Biochemist: How does a nanobody grip a patch where acidic side chains lie among exposed nonpolar ones? The target is an HTH marR-type domain-containing protein from Mycobacteriaceae.

Target: MRTVRQHSLATLLLYCQRDLLAEFVPFLEERGLTLDQWRILAALQGTEGIPMAELASTAVLPPPSLTRNMDRLVERGSVVRAVDRADRRKVVAVLTPAGKRDVAELRRHEREAERAMADRMGRHRFDSLVAELTELVDPL

Starting nanobody: QVQLQESGGGLVQAGGSLRLSCVASGRIDDNRRMVWFRQAPGKERKFVAAIKGSRTKYAESVKGRFTISRDNAKNTVHLQMNSLKPEDTAVYYCHSRRSFSPIEYWGKGTQVTVSS

Structural biologist: It has to satisfy polar groups while covering greasy surface. All structures and outcomes here are computed, with the predicted interface judged and nothing measured. Numbering is sequential along each chain, and replacements are always in the nanobody.

Biochemist: What does p.Ser99Phe/p.Ser101Glu do in CDR3?

Structural biologist: Ser99 hydrogen-bonds to target Asp138, and Ser101 to target Glu54. Predicted affinity decreases sharply, and no reliable pose emerges. Added bulk or acid facing acid could be responsible.

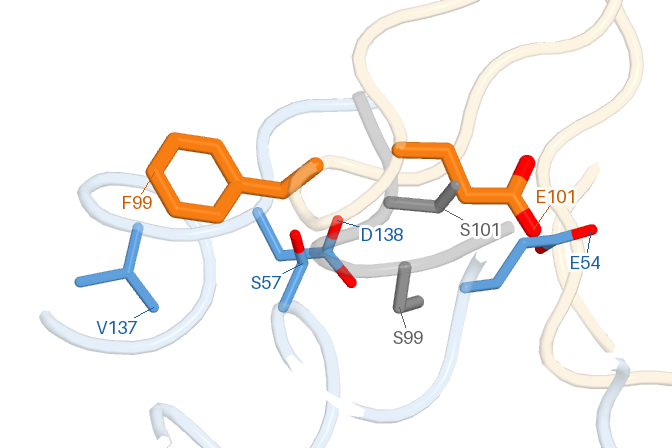
p.Ser99Phe/p.Ser101Glu overlaid on the earlier pose near target Glu54 and Asp138, with old side chains gray, new ones orange and target residues blue. Throughout, dashed lines are the polar contacts of just the one model drawn; the text goes by what most predictions agree on, which may be fewer bonds.

Biochemist: And p.Asp29His/p.Asn31Tyr, in CDR1?

Structural biologist: Both original residues only graze target Thr47. The variant is predicted to bind far more weakly and cannot be placed with confidence. Such faint contacts don't explain that.

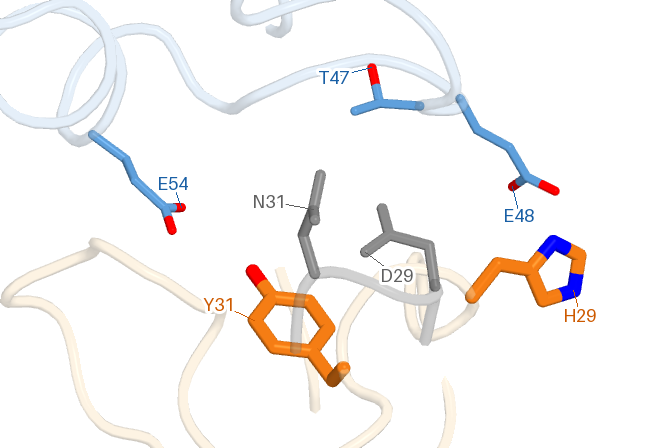
p.Asp29His/p.Asn31Tyr near target Thr47, Glu48 and Glu54.

Biochemist: What about p.Arg55Leu, in CDR2?

Structural biologist: Arg55 forms a salt bridge with target Glu135. Predicted affinity increases, making this the running best. Leucine merely brushes target Leu140, while the nanobody's Ser101 switches its hydrogen bond from target Glu54 to Ser57. Removing arginine may let the binder settle differently.

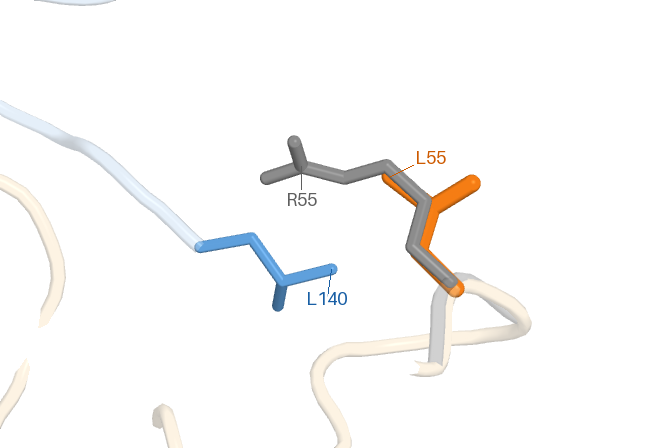
p.Arg55Leu beside target Leu140, with the old binder overlaid on the new pose.

Biochemist: How does p.Gly26Arg/p.Asn31Gln compare?

Structural biologist: In CDR1, Gly26 skims target Asp84, Ala86 and Asp87, and Asn31 skims target Gly46 and Thr47. The pair underperforms badly in silico. Yet arginine pairs with target Asp84 and rests on Pro51, and glutamine bonds to the target's Gln45 backbone. The nanobody's Gln1 loses a backbone bond to target Lys90, but the cause is unclear.

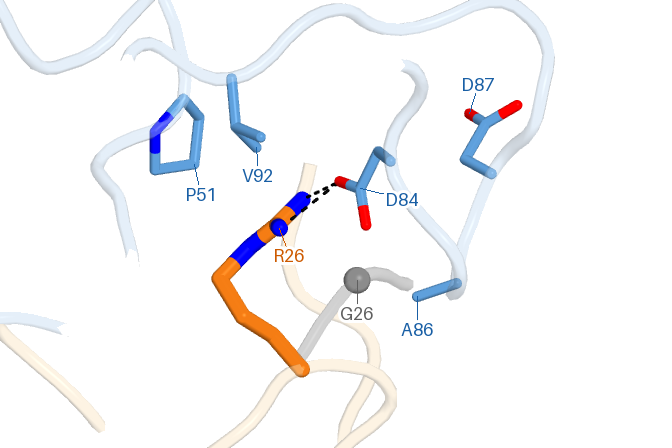
p.Gly26Arg near target Pro51, Asp84, Ala86 and Asp87.

Biochemist: What happens with p.Pro102Asn?

Structural biologist: This CDR3 proline lies against target Ser57. The replacement is predicted to boost binding and joins Leu55 in the running best. Asparagine hydrogen-bonds to that serine through both backbone and side chain. Proline has neither a backbone NH nor a polar side chain, which probably explains the gain.

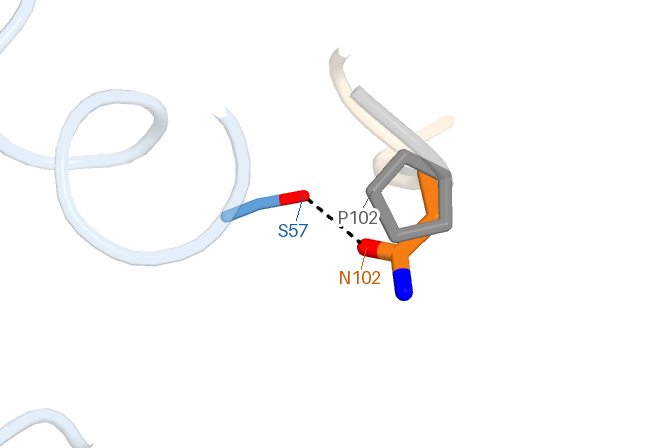
p.Pro102Asn beside target Ser57.

Biochemist: And p.Leu55Ala?

Structural biologist: Leu55 has only a glancing contact with target Leu140. Predicted affinity is essentially unchanged, so leucine stays. Alanine grazes the same residue, suggesting that the earlier gain comes from losing arginine.

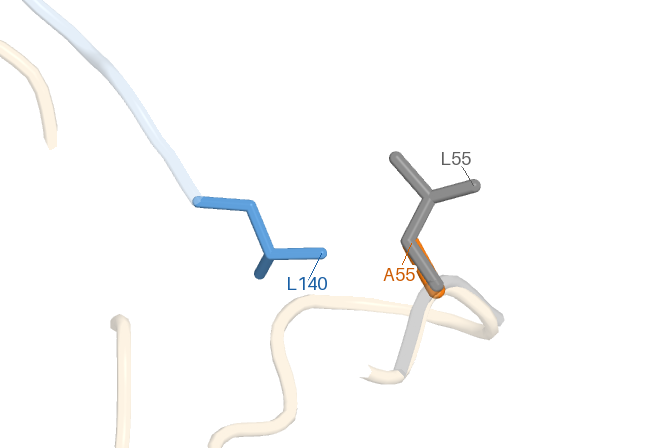
p.Leu55Ala beside target Leu140.

Biochemist: What does p.Arg98Tyr bring to CDR3?

Structural biologist: Arg98 leans on target Ile50. The variant performs about equally in silico and is not kept. Tyrosine covers target Ile50, Pro51 and Glu54 and bonds to the Gly49 backbone. The nanobody's Arg27 now lies near target Arg85, and that repulsion might offset the extra packing.

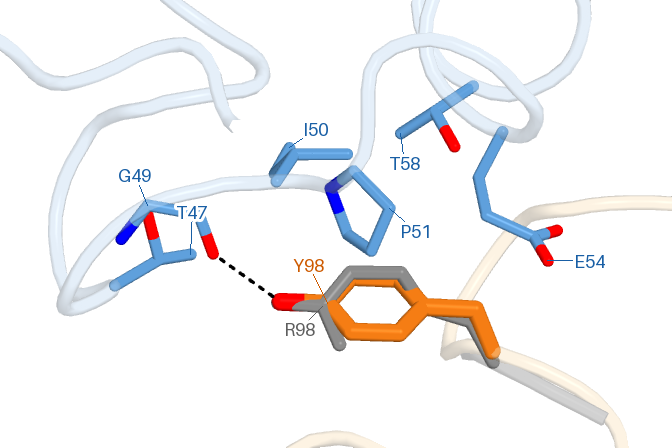
p.Arg98Tyr near target Gly49, Ile50, Pro51 and Glu54.

Biochemist: How about p.Ser101Thr?

Structural biologist: Ser101 hydrogen-bonds to target Ser57. Predicted affinity is lower with threonine. The bond survives, so the added methyl may crowd the target helix or constrain the loop.

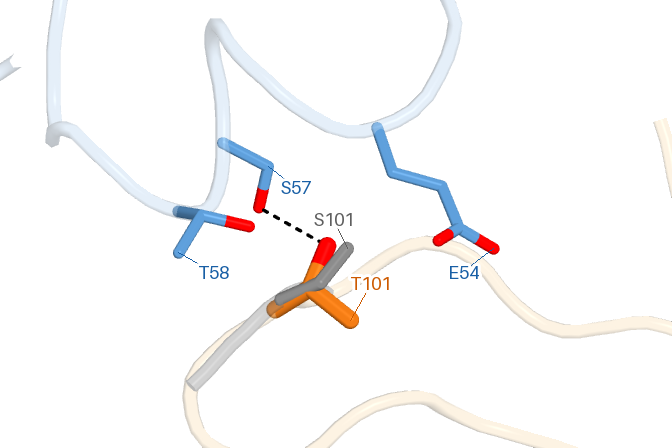
p.Ser101Thr near target Glu54, Ser57 and Thr58.

Biochemist: And p.Asn102Ser next door?

Structural biologist: Asn102 holds target Ser57 by backbone and side chain. Predicted affinity hardly moves, and asparagine remains. Serine bonds in both ways too, so either small polar residue seems adequate.

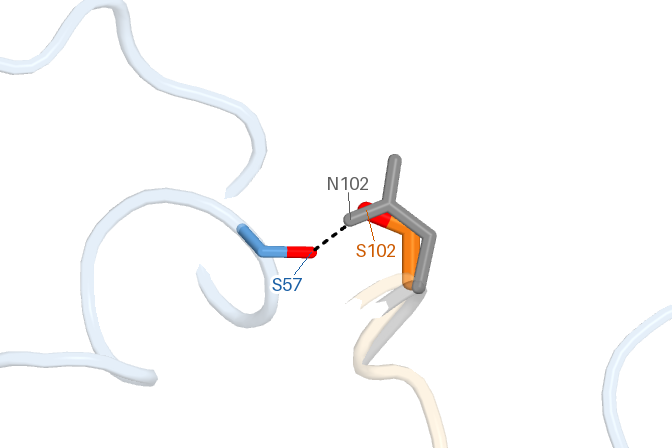
p.Asn102Ser beside target Ser57.

Biochemist: What does p.Ser101Asn give?

Structural biologist: It replaces the serine bonded to target Ser57, and is predicted to diminish binding greatly. Asparagine reaches target Ser57, Thr58 and the Glu54 backbone, but the nanobody's Arg27 loses its salt bridge to target Glu48. As with threonine, a larger side chain may fit poorly, whatever bonds it makes.

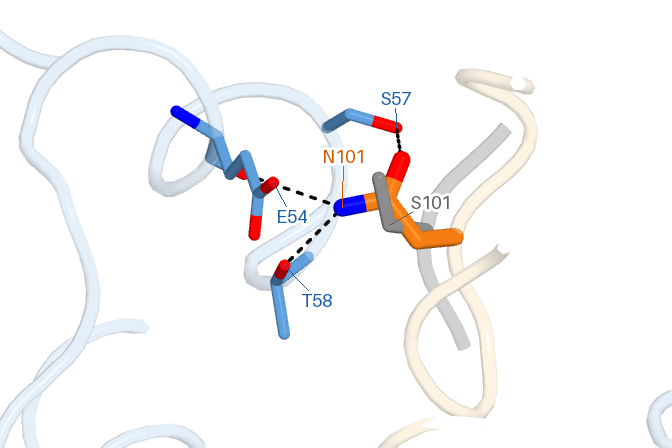
p.Ser101Asn near target Glu54, Ser57 and Thr58.

Biochemist: And p.Arg32Tyr/p.Arg98Tyr?

Structural biologist: Arg32 in CDR1 forms a salt bridge with target Glu54, while Arg98 rests on target Ile50. This variant is predicted to bind more tightly, and both tyrosines enter the running best. Tyr32 lies against target Glu54 and hydrogen-bonds to it, and Tyr98 spreads across target Ile50, Pro51 and Glu54. The nanobody's Arg27 trades target Glu48 for Ala86 and Asp87, and its Phe100 gains a backbone bond to target Asp138. Since Tyr98 alone is neutral, Tyr32 probably matters, by itself or in partnership.

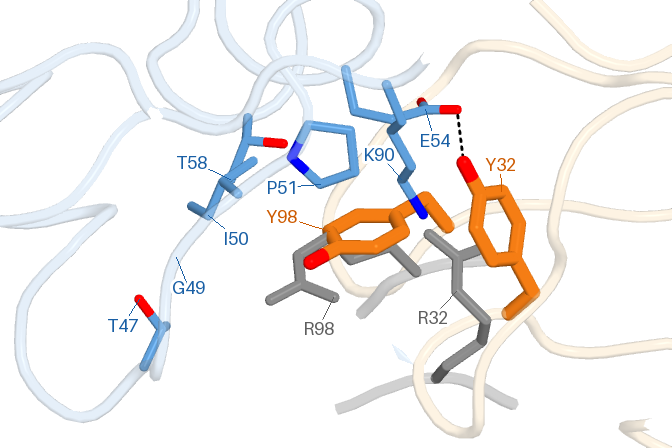
p.Arg32Tyr/p.Arg98Tyr near target Ile50, Pro51 and Glu54.

Biochemist: What about p.Asp30Ser?

Structural biologist: This CDR1 aspartate has no lasting contact with the target. Predicted affinity holds level, and aspartate stays. Serine makes no steady contact either, which likely explains the indifference.

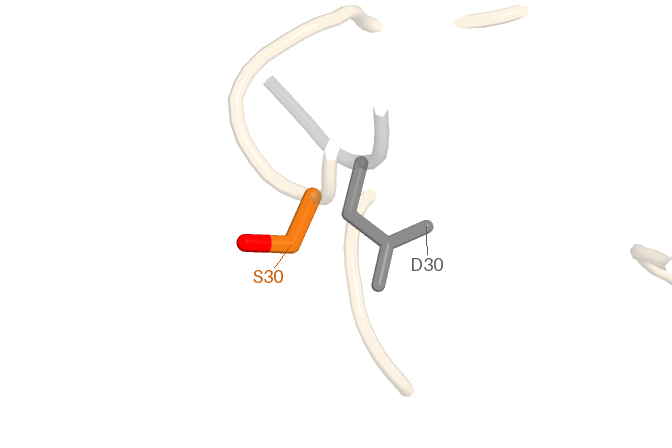
p.Asp30Ser, with no target residue close enough to draw.

Biochemist: And p.Ile103Leu, in CDR3?

Structural biologist: Ile103 sits against target Ser57. The two isomers are predicted to bind about equally, so isoleucine is retained. Leucine makes the same contact, and the branching appears unimportant.

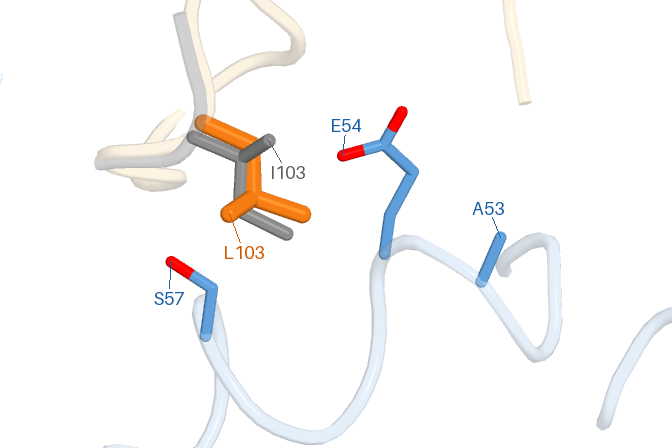
p.Ile103Leu near target Ala53, Glu54 and Ser57.

Biochemist: What follows from p.Leu55Arg/p.Tyr98Arg?

Structural biologist: Leu55 grazes target Leu140, and Tyr98 covers target Ile50, Pro51 and Glu54. Restoring both arginines underperforms in silico. Arg55 regains its salt bridge to target Glu135, but Arg98 misses target Pro51, and bonds from the nanobody's Phe100 backbone to target Asp138 and from its Ser101 to target Ser57 disappear. Either replacement could be responsible.

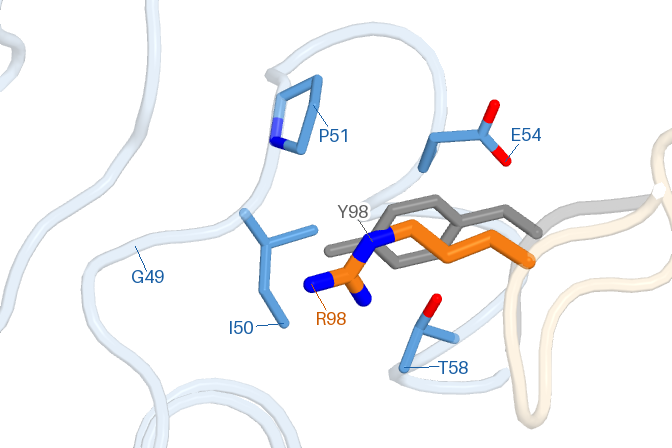
p.Tyr98Arg near target Ile50, Pro51 and Glu54.

Biochemist: How does p.Tyr32Lys/p.Asn102Glu fare?

Structural biologist: Tyr32 engages target Glu54, and Asn102 target Ser57. Predicted affinity is much lower. Lysine finds no steady partner despite its charge, and glutamate keeps only the backbone bond to Ser57. Both losses plausibly contribute.

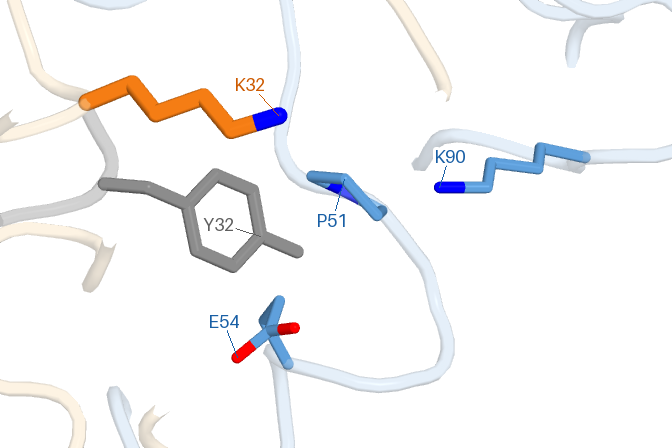
p.Tyr32Lys near target Pro51, Glu54 and Lys90.

Biochemist: And p.Phe100Tyr/p.Ser101Ala?

Structural biologist: Phe100 nestles against target Thr134, Val137 and Asp138, and Ser101 now bonds to target Glu54 and Ser57. The variant is predicted to bind far more weakly, with no dependable pose. Burying a new hydroxyl or deleting serine's could each be costly.

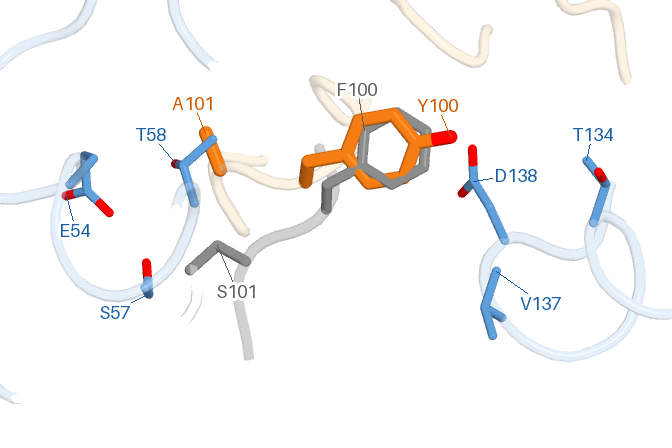
p.Phe100Tyr/p.Ser101Ala near target Glu54, Ser57, Thr134, Val137 and Asp138.

Biochemist: Which design comes out best overall?

Structural biologist: The one carrying p.Arg32Tyr/p.Arg55Leu/p.Arg98Tyr/p.Pro102Asn. Its predicted affinity is far higher than the starting design's, and its interface is confidently modelled.

Final nanobody: QVQLQESGGGLVQAGGSLRLSCVASGRIDDNYRMVWFRQAPGKERKFVAAIKGSLTKYAESVKGRFTISRDNAKNTVHLQMNSLKPEDTAVYYCHSRYSFSNIEYWGKGTQVTVSS

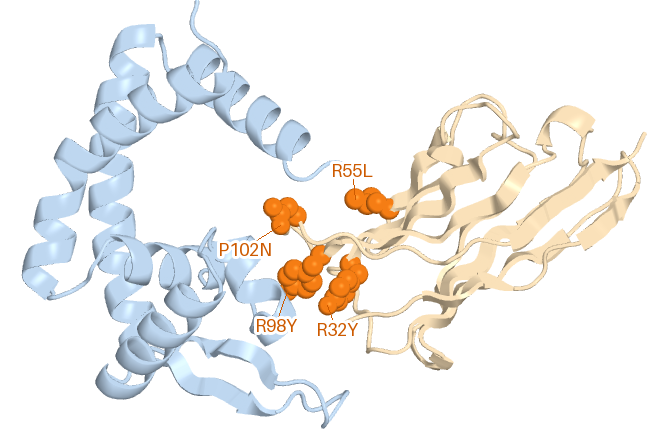
The final complex, with target pale blue, binder pale orange and side chains that differ from the start as orange spheres.

Biochemist: So what does this target want from a binder?

Structural biologist: The predictions favor a grip on two patches, mainly through CDR3. Around target Ile50, Pro51, Glu54 and Ser57, they favor tyrosines at nanobody positions 32 and 98 together, serine at 101, asparagine or serine at 102, and isoleucine or leucine at 103. At the target's C-terminal end, the nanobody's Phe100 covers Thr134, Val137 and Asp138, its Ser99 and Lys52 engage Asp138, and its Arg33 and Lys57 rest on Leu140, though none of these is varied alone. Nanobody Arg27 adds a hold on the target's Asp84 loop.

The predictions argue against enlarging Ser101, or having proline at 102 or arginine at 55, where leucine or alanine serves. Paired replacements involving nanobody Asn31 also fare poorly despite its faint contacts. Although the site is acidic, a salt bridge or extra hydrogen bond is no guarantee of tighter predicted binding, and well-fitting neutral side chains often do better.